# Design review: a minibinder against a bacterial cold shock domain protein

The target was a bacterial cold shock domain-containing protein, from a family known for binding single-stranded nucleic acids.

Target sequence: MASGKIKWFDNQRGIGFIEQNSGQDVFLHYAYVVGPGFKNFEPGEEVTFDIMITDKGLKAQNVHRVGRPGQ

Starting binder, a helical design of 83 residues: MSEEMRKAAEAVLEALRKGEYTEEMREALIRLFELAGHSAEDADMALRMLRETGDKKMFLTFIMFFGFPEEVVERFKEVYKRL

The predicted pose of the binder on its target:
């Protein structure tokens, strides 16, 4: 379980990157975001996730939004 | 990998080295994506990310995750290491 903030995200295509405090940026695809509702993100939103290490870089799995209740 | 794909990949990488994100680069990126079976819209998204962030490493990682022939991926990794 890792945490980070959305660095860049394209809401139309559902693809972006998560910035960690330390370490490489982590590729984010909306299909790996857990939970109901829209899979839209704004830069700076906090998320938790599992890291999958690939030969192309880091990819996020089991992504959970750490957002404000009721937002 | 086709010769057209290799030329498109090298044109993208040359533009990346120069930091010149021109219409010529956009056309090469679209060719690269479409030759590999991806959409022009995905190529435009990748270029938009590069222009908005200025992050060449993120750009290379981003497009490698779309899936390209191994020769293209290895070439992109070589450039990534030098950044």
């Amino acid at each position: 379980m890792a945490s980070g903030k959305i660095k860049w995200f394209d809401n139309q295509r559902g693809i972006g990157f998560i910035e960690q405090n330390s370490g490489q940026d982590v590729f984010l695809h909306y299909a790996y975001v857990v939970g109901p509702g829209f899979k839209n993100f704004e830069p700076g939103e906090e998320v938790t996730f599992d890291i999958m290490i690939t030969d192309k870089g880091l990819k996020a799995q089991n992504v959970h939004r750490v957002g404000r209740p009721g937002q | 990998m086709s010769e057209e794909m290799r030329k498109a990949a090298e044109a993208v990488l040359e533009a990346l080295r120069k930091g010149e994100y021109t219409e010529e680069m956009r056309e090469a990126l679209i060719r690269l994506f479409e030759l590999a079976g991806h959409s022009a819209e995905d190529a435009d998204m990748a270029l938009r990310m590069l222009r908005e962030t200025g992050d060449k490493k993120m750009f290379l990682t981003f497009i490698m995750f779309f899936g390209f022939p191994e020769e293209v991926v290895e070439r992109f990794k070589e450039v990534y290491k030098r950044l």

The site lay across the target's strands, where Trp8, Ile15, Phe17 and Phe27 formed a largely aromatic surface. Charged target residues accompanied them: Lys7, Asp10 and Lys59 in strands, and Arg13, Asp25, Asp55 and Lys56 in loops. The starting binder met this surface mainly with helices 3 and 4.

All structures and outcomes were computed rather than measured, with each effect judged by comparing predicted interfaces. Every round mutated the best binder so far, called the reference, and was compared with it.

## The contact face of helices 3 and 4

In round 1, Arg48Glu/Glu52Lys weakened the modelled interaction. On binder helix 3, Arg48 had formed a salt bridge with target Asp10, and Glu52 a hydrogen bond with target Trp8. Reversing the charges plausibly spoiled both, but the variant could not be placed reliably enough to tell.

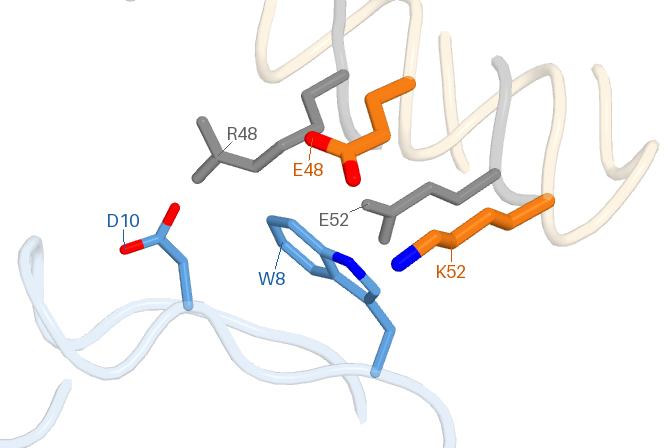
Arg48Glu/Glu52Lys near target Trp8 and Asp10, with old side chains gray, new ones orange and target residues blue. Dashes in these pictures mark polar contacts in a single prediction; the text counts only contacts that most of the models share.

Round 2, Ser39Gln/Met58Phe, scored far below the reference. The binder's Ser39 sat in a loop without lasting target contact, whereas Met58, on helix 4, lay against target Lys7 and Phe17. A rigid ring may have fitted poorly there, though no dependable complex emerged.

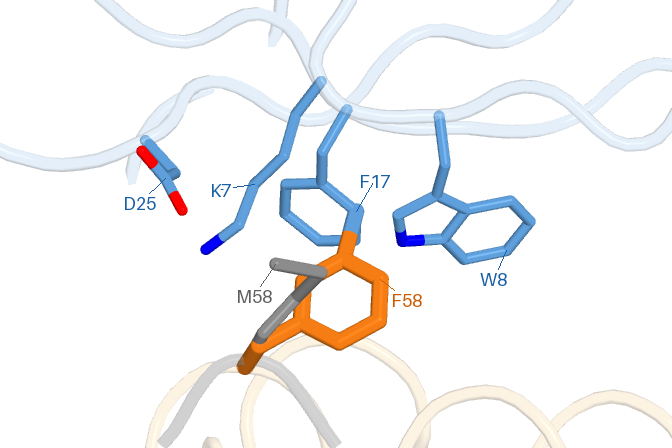
Met58Phe beside target Lys7, Trp8, Phe17 and Asp25.

Asp42Trp/Met58Trp, in round 3, made the design much less likely to bind, by the model. It removed the helix 3 carboxylate that had paired with target Arg13 and put a still larger ring at binder position 58. Either could have been responsible, and the binding geometry was uncertain.

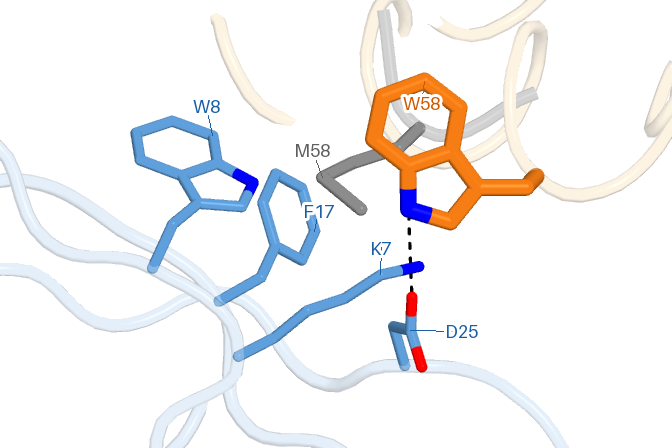
Met58Trp beside target Lys7, Trp8, Phe17 and Asp25.

With Met58Lys/Thr61Ser in round 4, the modelled interaction became much weaker. Both original side chains had touched target Phe17. The new lysine may have been repelled by target Lys7, and serine lacked threonine's methyl group, but there was no trustworthy arrangement to check this against.

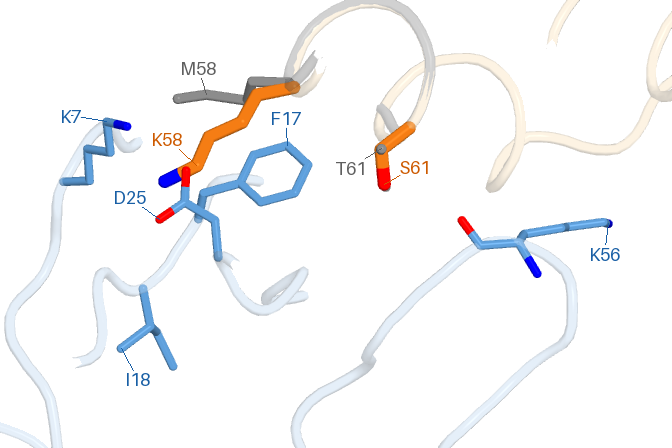
Met58Lys/Thr61Ser laid onto the earlier design's pose, near target Lys7, Phe17, Asp25 and Lys56.

Round 5, Asp42Glu/Met49Leu, was expected to reduce affinity sharply. Binder Asp42 had bridged to target Arg13, and binder Met49 had rested on target Trp8 and Phe17. Both mutations conserved chemical character, yet the model found no convincing placement, suggesting that length or shape mattered at one or both positions.

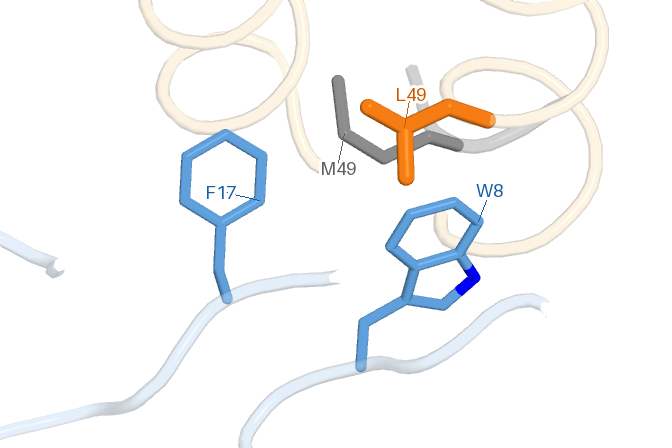
Met49Leu next to target Trp8 and Phe17.

## The loop between helices 3 and 4

In round 6, Asp55Ser strengthened the modelled interaction and gave a new reference. The binder's aspartate had formed a salt bridge with target Lys7 but also sat near the negative target Asp25. Serine kept no stable contact, so relief of that repulsion may have outweighed the lost bridge. Elsewhere, binder Met58 reached target Asp25 and binder Val73 met target Lys56, while binder Phe62 lost touch with target Trp8 and Phe27.

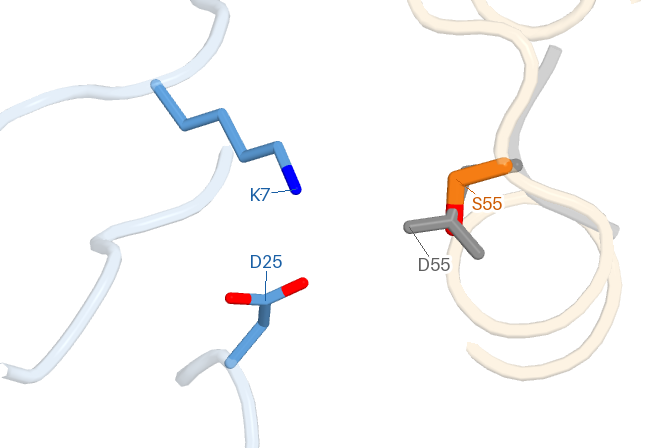
Binder Asp55Ser near target Lys7 and Asp25.

## Along the target's aromatic surface

Round 7, Phe62Val, scored far below the reference. On helix 4, the phenylalanine had covered target Ile15 and Phe17, whereas valine touched target Phe27 instead. Binder Thr61 also lost target Phe17, although binder Thr53 gained it. The short, branched valine probably could not fill the space over that hydrophobic patch.

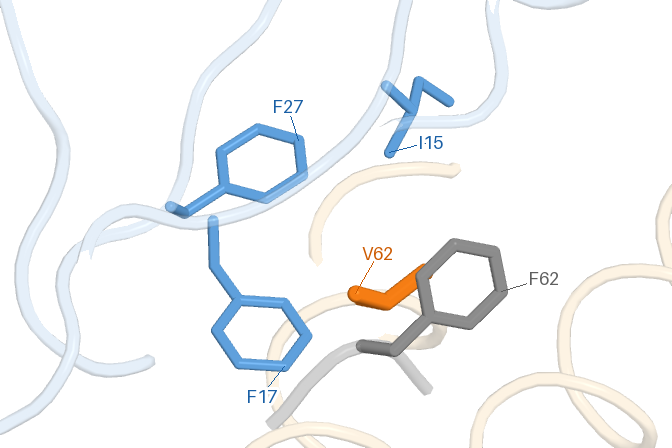
Phe62Val among target Ile15, Phe17 and Phe27.

Met45Leu, in round 8, left the design less likely to bind, by the model. This helix 3 residue kept its contacts with target Trp8, Asp10 and Arg13 and added Ile15. However, binder Phe66 lost target Ile15 and binder Val73 lost target Lys56, so the local gain may have come at the expense of other packing.

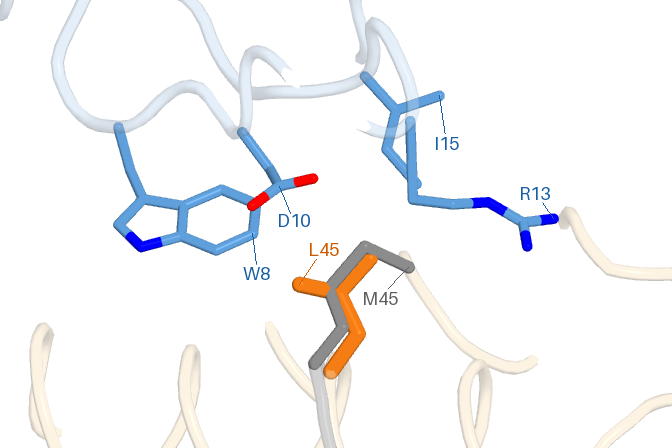
Met45Leu among target Trp8, Asp10, Arg13 and Ile15.

Round 9 tried Phe65Tyr, and the modelled interaction got weaker. The helix 4 ring stayed against target Phe27, Lys56 and Lys59 and gained a hydrogen bond to target Thr54, but left target Gly57 and Leu58. Despite gains elsewhere, binder Arg48 lost its bridge to target Asp10, and binder Glu52 and Thr53 lost target Trp8. Accommodating the hydroxyl may have shifted helix 3.

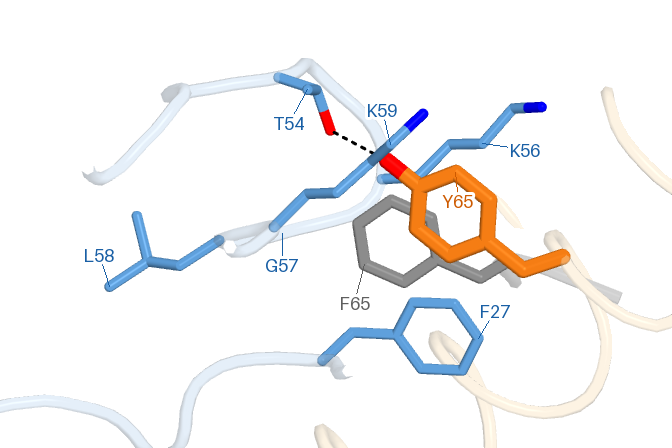
Phe65Tyr beside target Phe27, Thr54, Lys56 and Lys59.

## Around target Lys7, Phe17 and Asp25

Met58Asp/Tyr80Gln, in round 10, was expected to enhance affinity, and both mutations were carried forward. Binder Asp58 formed a salt bridge with target Lys7 while staying against target Phe17 and Asp25, despite the latter's matching charge. Binder Phe62 also regained target Trp8 and Phe27. On helix 5, Tyr80 had only grazed target Gln24, and its replacement made no lasting contact. The bridge seemed the likelier cause, but neither mutation was tested alone.

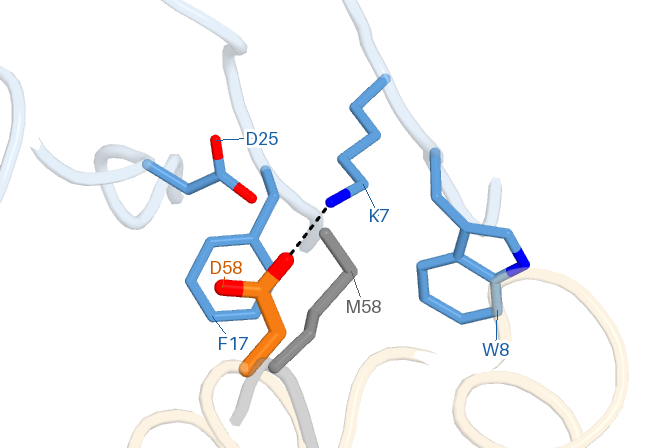
Met58Asp beside target Lys7, Trp8, Phe17 and Asp25.

Round 11, Phe62Leu/Phe66Met, scored above the reference and replaced it. Binder Leu62 held target Ile15 and Phe17 while giving up Trp8 and Phe27, and position 66, a turn along helix 4, no longer touched target Ile15. Binder Glu41 gained a backbone hydrogen bond with target Arg13. Leucine apparently had the reach that valine lacked, but the contacts did not clearly explain the gain or assign it to either mutation.

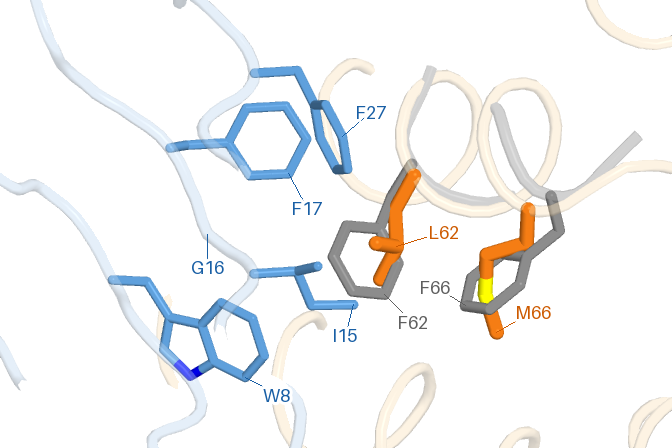
Phe62Leu/Phe66Met near target Trp8, Ile15, Phe17 and Phe27.

In round 12, Met45Ala/Asp58Leu weakened the modelled interaction. Alanine retained target Arg13 but no longer reached target Trp8, Asp10 or Ile15. Leucine kept the aspartate's neighbours but could not form its salt bridge with target Lys7. Either loss could have accounted for the result.

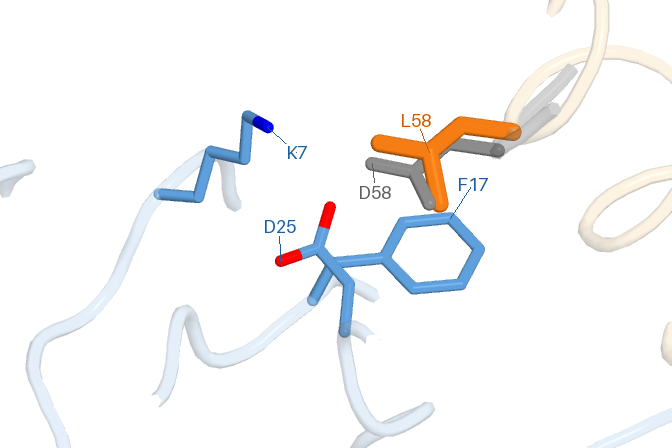
Asp58Leu beside target Lys7, Phe17 and Asp25.

After Asp58Glu/Leu62Val in round 13, the design was far less likely to bind, by the model, and had no well-defined position on the target. Valine had already fared badly opposite target Ile15 and Phe17, so the round revealed little about whether the longer glutamate could pair with target Lys7.

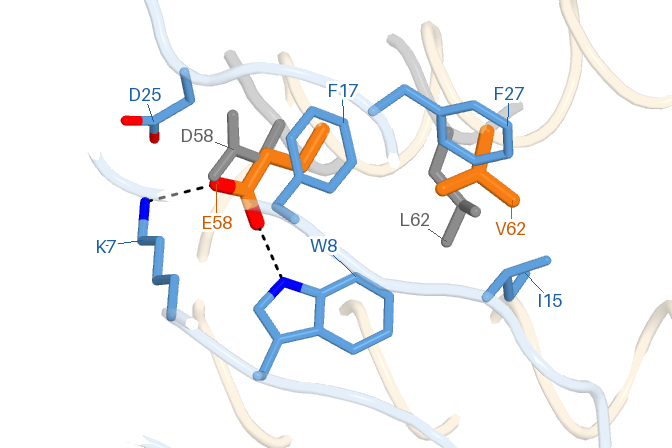
Asp58Glu/Leu62Val near target Lys7, Ile15, Phe17 and Asp25.

Round 14, Glu41Trp/Asp58Thr, was expected to reduce affinity. On helix 3, tryptophan only brushed target Arg13, where glutamate had made a backbone hydrogen bond. Threonine stayed on target Phe17 and hydrogen-bonded to target Asp25, which perhaps did not repay the lost bridge to target Lys7. The two effects could not be separated.

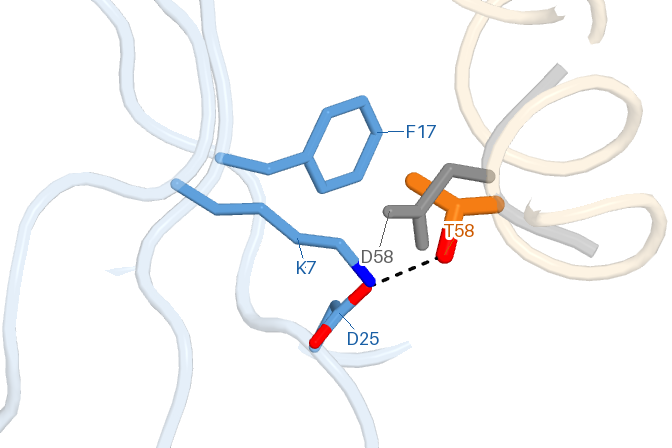
Asp58Thr beside target Lys7, Phe17 and Asp25.

## Target Trp8 and the flanking lysines

Val12Ile/Met49His, in round 15, scored about level with the reference and was not kept. Binder position 12, on helix 1, had no regular target contact before or after. Histidine lay against target Trp8 as methionine had, and contacts gained and lost elsewhere may have cancelled out.

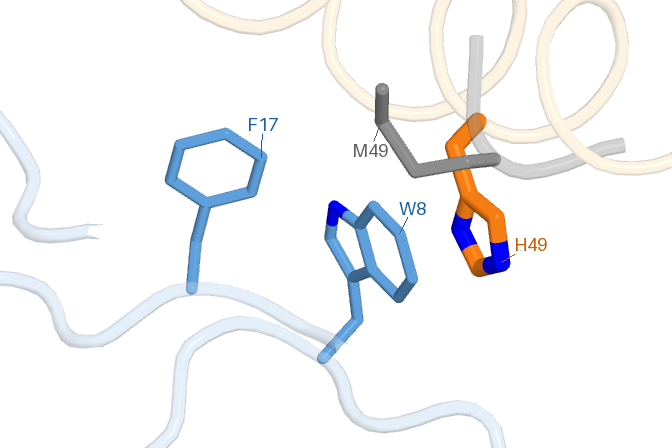
Met49His next to target Trp8 and Phe17.

In round 16, Ser55Tyr made the modelled interaction much weaker. The binder's loop serine had scarcely reached target Lys7, while tyrosine leaned against it. Binder Glu41 lost its hydrogen bond with target Arg13, but some like-charge pairings also disappeared, so the contacts did not explain so large a drop.

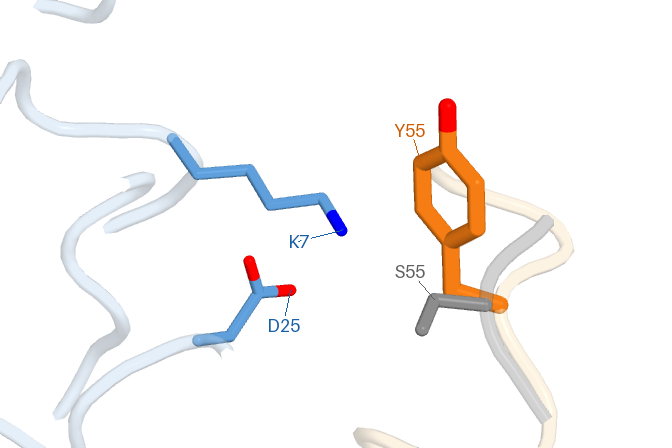
Ser55Tyr near target Lys7 and Asp25.

Round 17, Met64Glu, scored below the reference. This helix 4 position still touched target Lys56, but no salt bridge appeared despite the opposite charges. Binder Val73 lost that lysine, and binder Phe65 lost target Thr54. Methionine probably suited the lysine's hydrocarbon stem better than a carboxylate did.

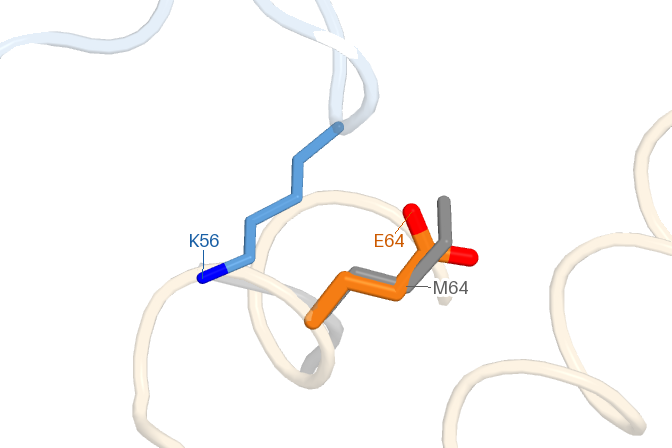
Met64Glu next to target Lys56.

## The interface as a whole

The best design came from round 11 and carried Asp55Ser/Met58Asp/Phe62Leu/Phe66Met/Tyr80Gln. It scored far above the starting binder, and its interface was predicted with confidence.

Final sequence: MSEEMRKAAEAVLEALRKGEYTEEMREALIRLFELAGHSAEDADMALRMLRETGSKKDFLTLIMFMGFPEEVVERFKEVQKRL

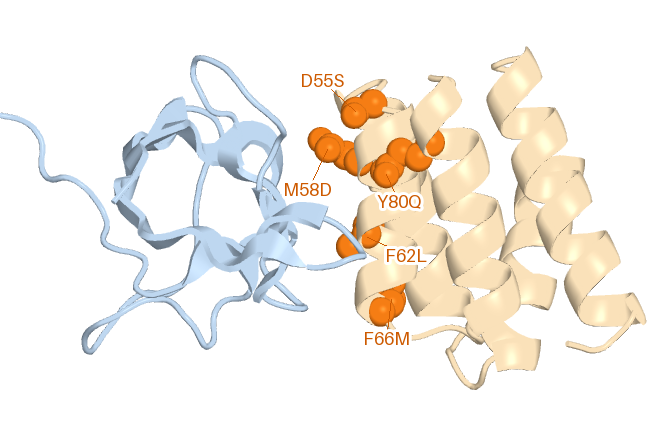
The final complex, with the target pale blue, the binder pale orange and side chains that differ from the start as orange spheres.

The predictions favored a hydrophobic binder face with closely fitted side chains: methionine at 45 across target Trp8 and its neighbours, leucine at 62 over target Ile15 and Phe17, methionine at 64 along target Lys56, and phenylalanine at 65 against target Phe27 and the nearby loop. Binder position 49 appeared to accept methionine or histidine against target Trp8.

Around that face, they favored complementary polar groups. Binder Asp58 paired with target Lys7, alongside a small, neutral serine at binder position 55. Binder Asp42, Glu52 and Lys77 met target Arg13, Trp8 and Asp55, respectively, though their individual worth was not isolated.

The clearest things to avoid in the binder, by the model, were valine at 62 and tyrosine at 55, followed by leucine at 45, aspartate at 55, glutamate at 64 and tyrosine at 65. Aromatic or positive residues at 58 and charge reversals at 48 and 52 also looked unfavorable, although that evidence came only from paired mutations.